# Side-chain changes in a minibinder against a Micrococcales thioesterase

The target was a thioesterase from Micrococcales, possibly a single domain of the full protein, and the binder was a 64-residue miniprotein.

Target sequence: MSAAADPEPVILEVPLRWGDMDAYGHVNNVQIVRILEEARAMAFGAPPSAGEVPEHRRREVPIPVFADLPAGTQALVAEHTVRYRAPLPYRADPARVEVWVQRVTAASLTVGYRVCDAATGTACCAASTVLAFVRPDGGLVRLSPEQRRTLQRHLRA

Starting binder: MRIFLTVDLKYRKGDGPWKTIHKEFELEHYSQRKAVEEAVLRDYDKLGLYNYELTIRTRLVFKN

Predicted structure:
Amino acid sequence: MSAAADPEPVILEVPLRWGDMDAYGHVNNVQIVRILEEARAMAFGAPPSAGEVPEHRRREVPIPVFADLPAGTQALVAEHTVRYRAPLPYRADPARVEVWVQRVTAASLTVGYRVCDAATGTACCAASTVLAFVRPDGGLVRLSPEQRRTLQRHLRA
Amino acid sequence: MRIFLTVDLKYRKGDGPWKTIHKEFELEHYSQRKAVEEAVLRDYDKLGLYNYELTIRTRLVFKN
């Protein structure tokens, strides 16, 4: 049985803030990191350590994996890579952020991103984030088979 | 627990050769990661780079 084409990435709209703009009318590259984090939270939900999230809001999350992690679990960034290819102009319209699962193991999740200008479609930035999950005592949390199956539905090479 | 942050910046100017800058920091707490990343990005903004790749790796070393 041949493999199907990669699933489409999850498409998020992240509002730009006027304060994110530099003097040249572009979103500051430091603020790109904030945009990626917001997109990740929109796509996967907040990890349990991020504070209380109303249960009904979890149902709006496209990849609803983090809500099922043990209480107190913290998502730590083990690796973060950002390739800045072009400036992202400030616009009143939200930035378009594509999010997908790049790799999943029992102990880690690699998230892929593309940040695009909503007006032109230009891919301004590509990124990846490797997450590990830890309990408050520092012990690793492993992803369950069910969580991994959910993540695998969004896997793109 | 000891926490190390490795920062690699890969860049080039125009069609020139790729260059790499490597830095390592020890953090007292994981929560300091974002502040260090932002400081590094601000330093590199002074170079006027537009097409670059920044990789930050976090290494956790547990004490006995």

The site on the target comprised a strand running through Leu76 to Tyr84, a helix bearing Asn29, Val30, Val33, Arg34 and Glu37, and nearby loops. The starting binder laid its third strand along the target strand through backbone hydrogen bonds, while its first helix touched both target elements.

All structures and binding effects described here came from prediction rather than measurement. Each design was made from, and compared with, the best one so far, called the template.

## 1. K34I+I56E

I'd call K34I+I56E neutral for predicted binding. Lys34, in the binder's helix, had formed a salt bridge with target Glu37, whereas isoleucine only grazed that residue and Val33. On the binder's strand, Glu56 kept the backbone hydrogen bonding of Ile56 to target His80, an interaction that needs no particular side chain. The salt bridge appeared dispensable in this pairing, and the starting binder remained the template.

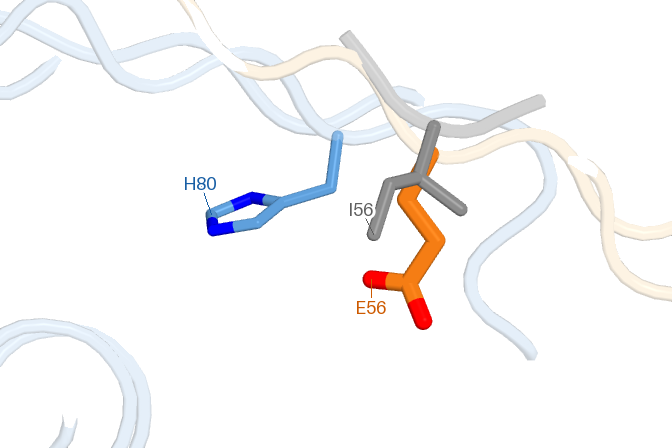
I56E beside target His80, with the old side chain in gray, the new one in orange and the target in blue. Throughout, dashed lines are the polar contacts of just the one model drawn; only those that persist from model to model count as bonds in the text.

## 2. Y50E

With Y50E, binding held steady, per the model. Tyr50, in a binder loop, had rested against target Pro87; glutamate merely brushed target Tyr84. Elsewhere, binder Asp45 gained a hydrogen bond to the backbone of target Asn29, while binder Thr55 lost its hold on target Thr81. Gains and losses may have cancelled, and the change was not kept.

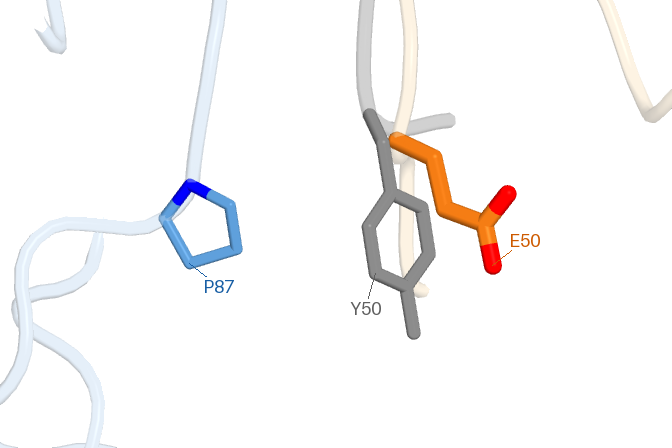
Y50E shown with target Pro87.

## 3. L54Q+I56T

Against the target, the L54Q+I56T form was predicted to perform on a par with the template. Both binder strand positions kept their backbone hydrogen bonds, 54 to target Val82 and 56 to target His80. Swapping hydrophobic side chains for polar ones probably mattered little because, in this pose, these residues engaged mainly through the main chain. Neither change was carried forward.

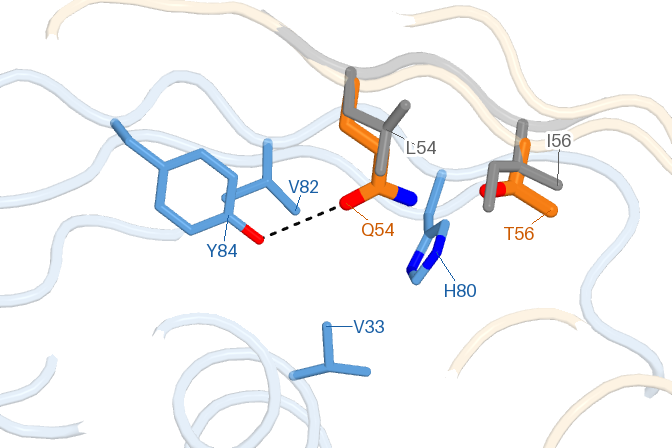
L54Q+I56T with target Val33, His80, Val82 and Tyr84.

## 4. G16S+T55I

The G16S+T55I variant's predicted affinity increased greatly, and it became the template. Binder loop position 16 had no lasting target contact as either glycine or serine. On the binder's strand, Thr55 had lain against target Glu79 and Thr81, hydrogen bonding to the latter; Ile55 instead leaned on target Arg83.

The pose shifted too. Backbone pairing with target Tyr84 passed from binder Tyr52 to Leu54, suggesting that the strand had slid by two residues. Binder Arg33 gave up its salt bridge to target Glu37 and gained a hydrogen bond to the backbone of target Val77. Target Asn29 lost its hydrogen bond with binder Tyr52, while its backbone gained one with binder Asp45.

Isoleucine suits strands and can pack along the aliphatic stem of an arginine, so it may have favored the new alignment. The changes were never separated, however, and neither could be given the credit alone.

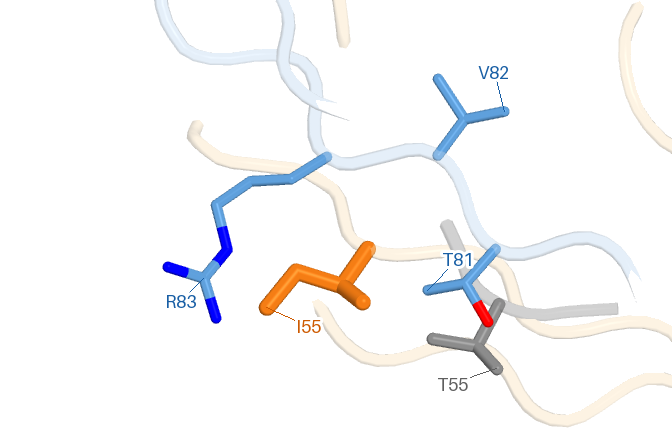
T55I near target Thr81, Val82 and Arg83, with the old binder superimposed on the new pose.

## 5. L54R

The complex with the L54R variant was modelled as tighter than the template's. Binder Leu54 had met target Tyr84 through both packing and backbone pairing. Arginine preserved these and added a hydrogen bond to target Asn29. Its long stem could plausibly stand in for leucine while its polar tip reached a new partner. Glutamine had brought no gain here in design 3, but that was a shorter side chain, in the earlier pose and with a second change.

Binder Ile56 also settled against target Asn29 and Tyr84, and binder Leu60 against target Leu76. The binder's helix lost its hydrogen bonds from Tyr30 and Arg33 to the backbone of target Val77, and binder Leu41 left target Tyr84. L54R joined G16S+T55I in the template.

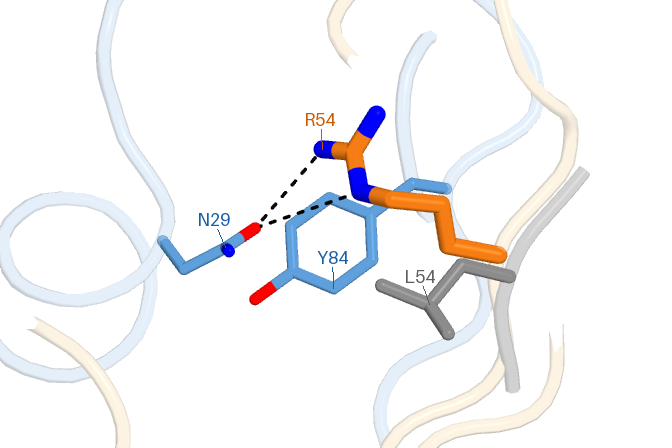
L54R alongside target Asn29 and Tyr84.

## 6. E37I

Following E37I, computed binding was essentially unaltered. The binder's Glu37, in the helix, had only skimmed target Val33 and His80, and isoleucine found no consistent partner, so the added hydrophobic surface apparently went unused. Binder Tyr30 regained its hydrogen bond to target Val77, while binder Leu60 came off target Leu76. The template stayed as it was.

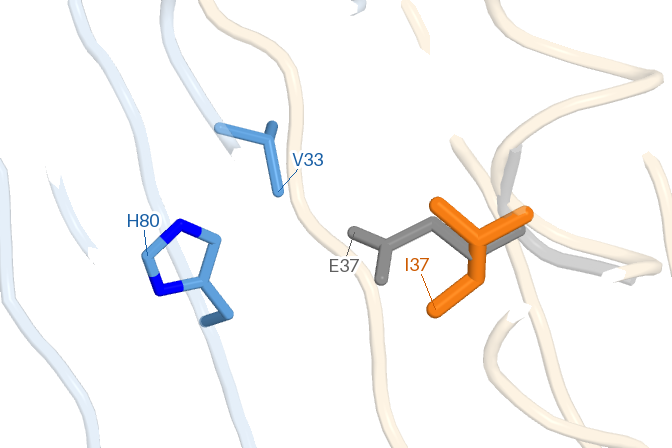
E37I in the binder, with target Val33 and His80.

## 7. K34R

I'd rate K34R as making no real difference to predicted binding. Like the lysine before it, the binder's new arginine formed a salt bridge with target Glu37, but it also came near the target's own Arg34. Repulsion between these like charges may have offset any benefit of the larger charged group. Lysine was retained.

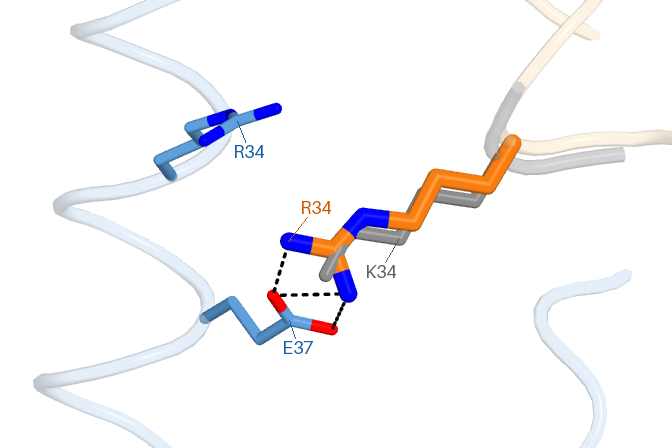
K34R in the binder, with target Arg34 and Glu37.

## 8. R59M+L60D

When R59M+L60D was tried, binding dropped, per the model. Toward the end of the binder's strand, Met59 lay against target Glu79 as Arg59 had, but without the complementary charge. Binder Asp60 kept leucine's backbone pairing and packing with target Ala78, yet no longer reached target Leu76. Renewed hydrogen bonds from binder Tyr30 and Arg33 to target Val77 did not compensate.

Placing a carboxylate by a hydrophobic patch probably carried a cost, as might removing a positive charge near target Glu79. The two effects could not be told apart, and both changes were discarded.

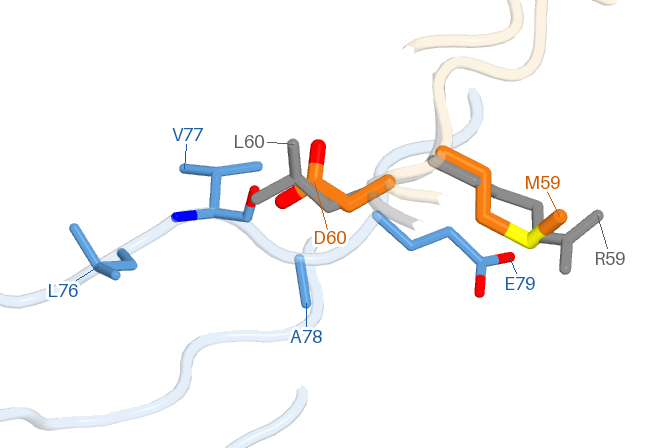
R59M+L60D with target Leu76, Val77, Ala78 and Glu79.

## 9. R42S+Y50L

The R42S+Y50L form performed about as well as the template in the prediction. In the binder's helix, Arg42 had contacted target Val30 while sitting near the like-charged target Arg34; serine removed that charge but also most of the packing. Binder Tyr50, which now lay on target Tyr24 and His26, became a leucine touching His26 and Pro87. Both looked like even trades, and neither was adopted.

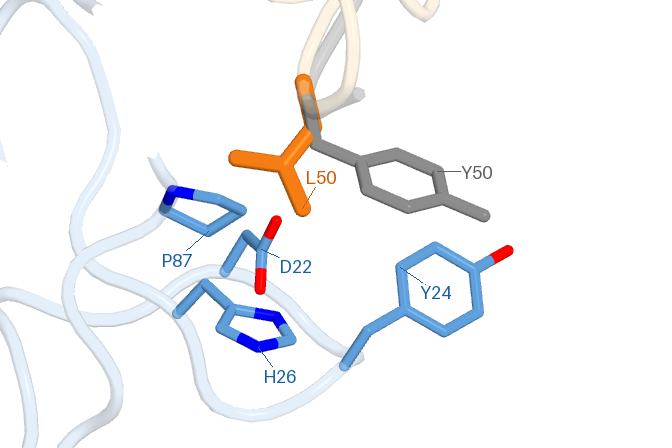
Y50L among target Asp22, Tyr24, His26 and Pro87.

## 10. Y30H

The Y30H variant's expected affinity was maintained. Tyr30 of the binder's helix had nestled against target Leu76 and Val134, and the smaller histidine ring reached only Leu76. The contact with target Val134 therefore seemed to contribute little. Tyrosine stayed in the template.

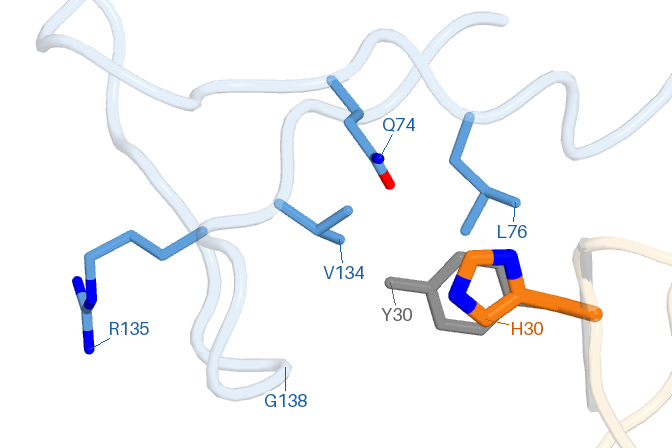
Y30H with target Gln74, Leu76, Val134 and Arg135.

## 11. E37D

The complex with the E37D variant was computed to be about as tight as the template's. Where the binder's glutamate had made only glancing contact, aspartate hydrogen bonded to target His80. Binder Arg57 also picked up target Thr81, but binder Glu38 now sat close to target Glu37. That repulsion, or the cost of stripping water from the new bond's partners, may have absorbed the gain. The change was set aside.

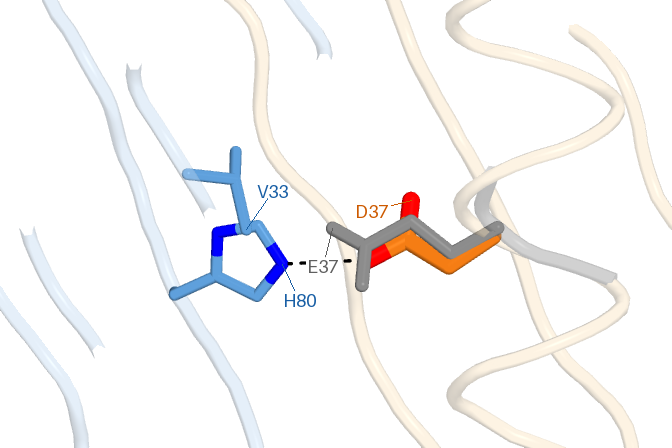
E37D in the binder, near target Val33 and His80.

## 12. D43E

After D43E, predicted binding stayed much the same. This position in the binder's helix made no sustained contact with the target before or after. Lengthening the side chain while keeping its charge presumably altered nothing the target could sense, and the template was left alone.

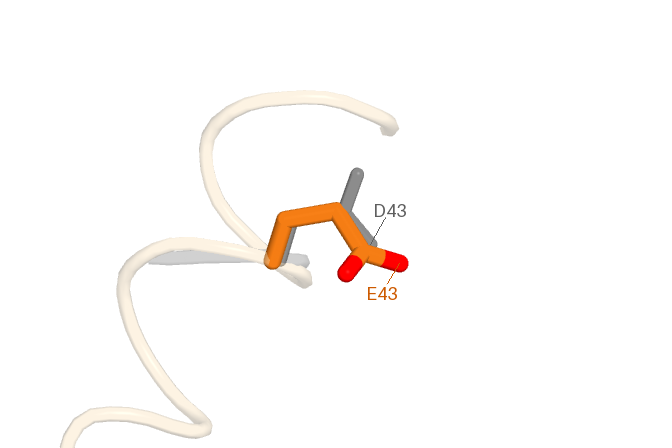
D43E, with no target residue near enough to be drawn.

## 13. E37M+Y50L

I'd call E37M+Y50L a draw for modelled binding. Binder Met37 packed against target Val33, which glutamate had hardly reached, a reasonable fit for a flexible nonpolar side chain. Binder Leu50 again exchanged target Tyr24 for Pro87 while keeping His26. The contacts did not explain why the added packing brought no benefit. Neither change went forward.

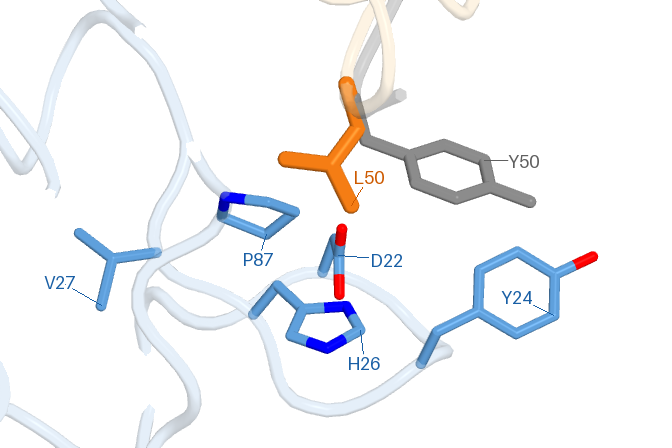
Y50L with target Asp22, Tyr24, His26, Val27 and Pro87.

## 14. T58Q

With T58Q, binding remained level, according to the model. On the binder's strand, glutamine kept threonine's backbone pairing with target His80 and also packed against it. Binder Tyr30 and Arg33 recovered hydrogen bonds to target Val77, but packing was lost between binder Arg57 and target Glu79, and between binder Leu60 and target Leu76. Contact seemed simply to have been redistributed, and threonine was kept.

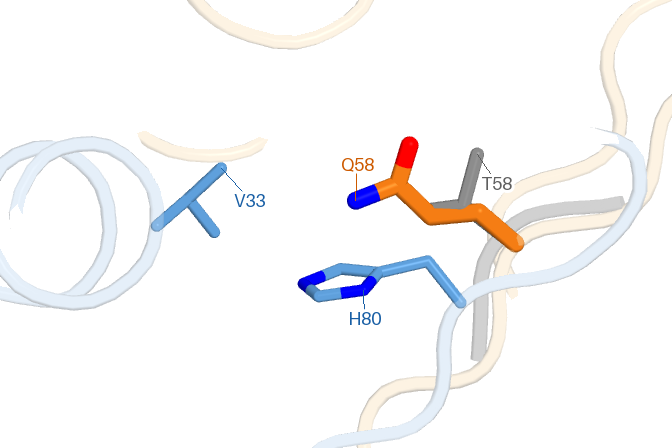
T58Q next to target Val33 and His80.

## 15. R57L+L60Y

Against the target, the R57L+L60Y form was predicted to perform worse than the template. Binder Leu57 still touched target Glu79 but could not form arginine's salt bridge. Binder Tyr60 held on to target Ala78 while its packing moved from target Leu76 to Val77. That valine lost contact with binder Arg33 and gained a hydrogen bond from binder Tyr30.

As in design 8, an arginine beside target Glu79 and the binder's Leu60 had been replaced together, so either could have been responsible. Losing the contact between binder position 60 and target Leu76 was unlikely to be the whole cause, since designs 6 and 14 had tolerated that. The pair was dropped.

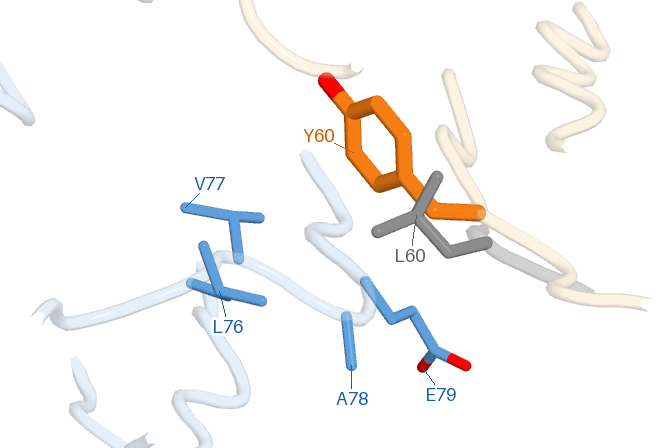
L60Y beside target Leu76, Val77, Ala78 and Glu79.

## 16. Y50S

The Y50S variant's computed affinity was about unchanged. In the binder's loop, serine lost the tyrosine's packing with target Tyr24, stayed against His26, and hydrogen bonded to target Asp22 and His26. A small polar residue apparently served this partly polar surface as well as an aromatic ring. The change was not taken up.

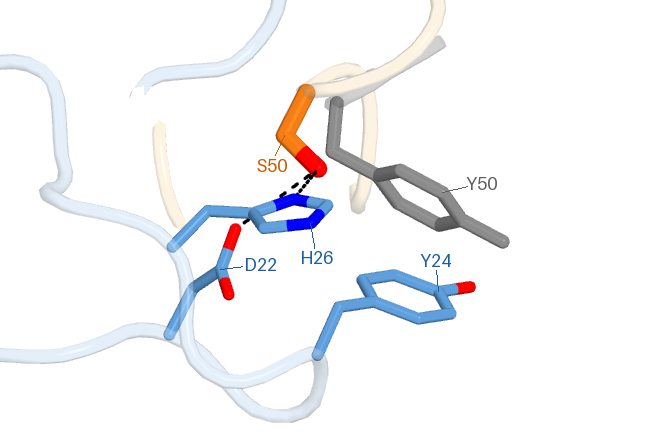
Y50S with target Asp22, Tyr24 and His26.

## 17. Y44F

The Y44F variant was predicted to bind about as tightly as the template. Tyrosine and phenylalanine at this binder helix position each made only faint contact with target Asn29, suggesting that the hydroxyl did little at the interface. The template kept its tyrosine.

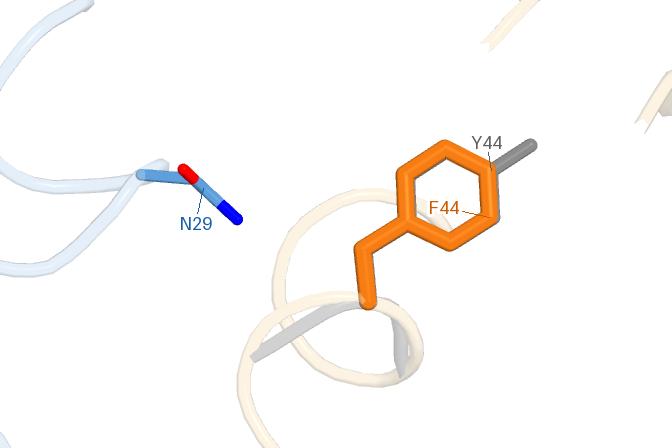
Y44F near target Asn29.

## 18. D45W+T58S

Following D45W+T58S, modelled binding was effectively unaltered. Asp45 of the binder's helix had lain against target Asn28 and Asn29, hydrogen bonding to the latter's backbone and side chain. Tryptophan gave up those bonds but extended the packing to target Asp22, perhaps making up in surface for what it lost in polar contact. Binder Ser58 preserved the backbone pairing with target His80. Binder Ile56 came away from target Asn29, and binder Arg33 regained its hydrogen bond to target Val77. Neither change was kept.

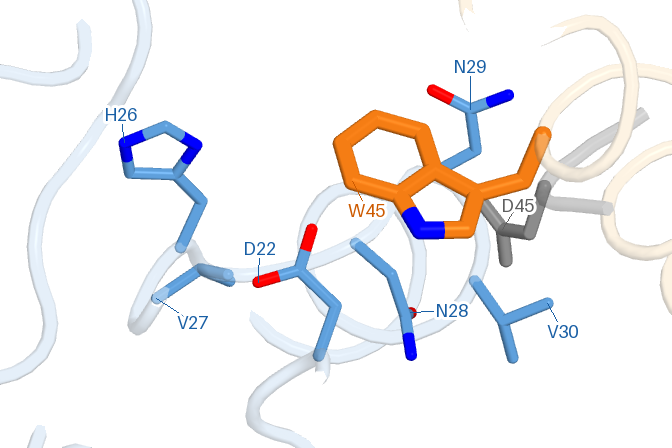
D45W among target Asp22, His26, Asn28, Asn29 and Val30.

## The final design

The best binder was design 5, carrying G16S+T55I+L54R. Its predicted binding was far better than that of the starting binder, and its interface was modelled with confidence.

Final binder: MRIFLTVDLKYRKGDSPWKTIHKEFELEHYSQRKAVEEAVLRDYDKLGLYNYERIIRTRLVFKN

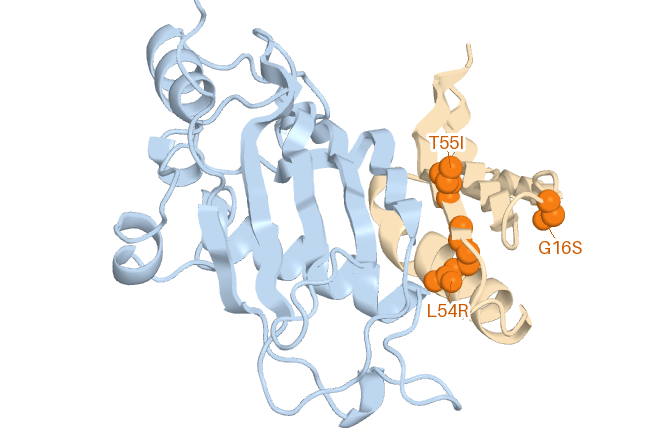
The whole final complex, with the target in pale blue, the binder in pale orange and the side chains that differ from the start as orange spheres.

## What this target wants from a binder

The predictions favored a strand paired along the target's own, with binder positions 54, 56, 58 and 60 facing target Tyr84, Val82, His80 and Ala78, respectively. The best-supported single choice was arginine at binder position 54, long enough to pack on target Tyr84 and hydrogen bond to Asn29. Binder Ile55 against target Arg83 accompanied the largest gain, though only together with Ser16. The final strand also matched the target's charges, with binder Glu53 by target Arg83 and Arg85, and binder Arg57 and Arg59 by target Glu79. Its aliphatic Ile56 covered target Asn29 and Tyr84, and its Leu60 covered target Leu76 and Ala78.

From the binder's helix, the favored design placed a ring at position 30 on target Leu76, hydrophobic Leu41 on target Val30 and Val33, and Asp45 on target Asn29. Binder Lys34 and Glu38 formed salt bridges with target Glu37 and Arg34, respectively. Binder positions 30, 34, 37, 42 to 45, 50 and 58 tolerated the changes tried without improving, so an extra contact there was no guarantee of tighter predicted binding.

The predictions disfavored removing a positive charge beside target Glu79 while putting an acidic or bulky aromatic residue at binder position 60. Keeping the binder's Arg57, Arg59 and Leu60 together was the choice they supported.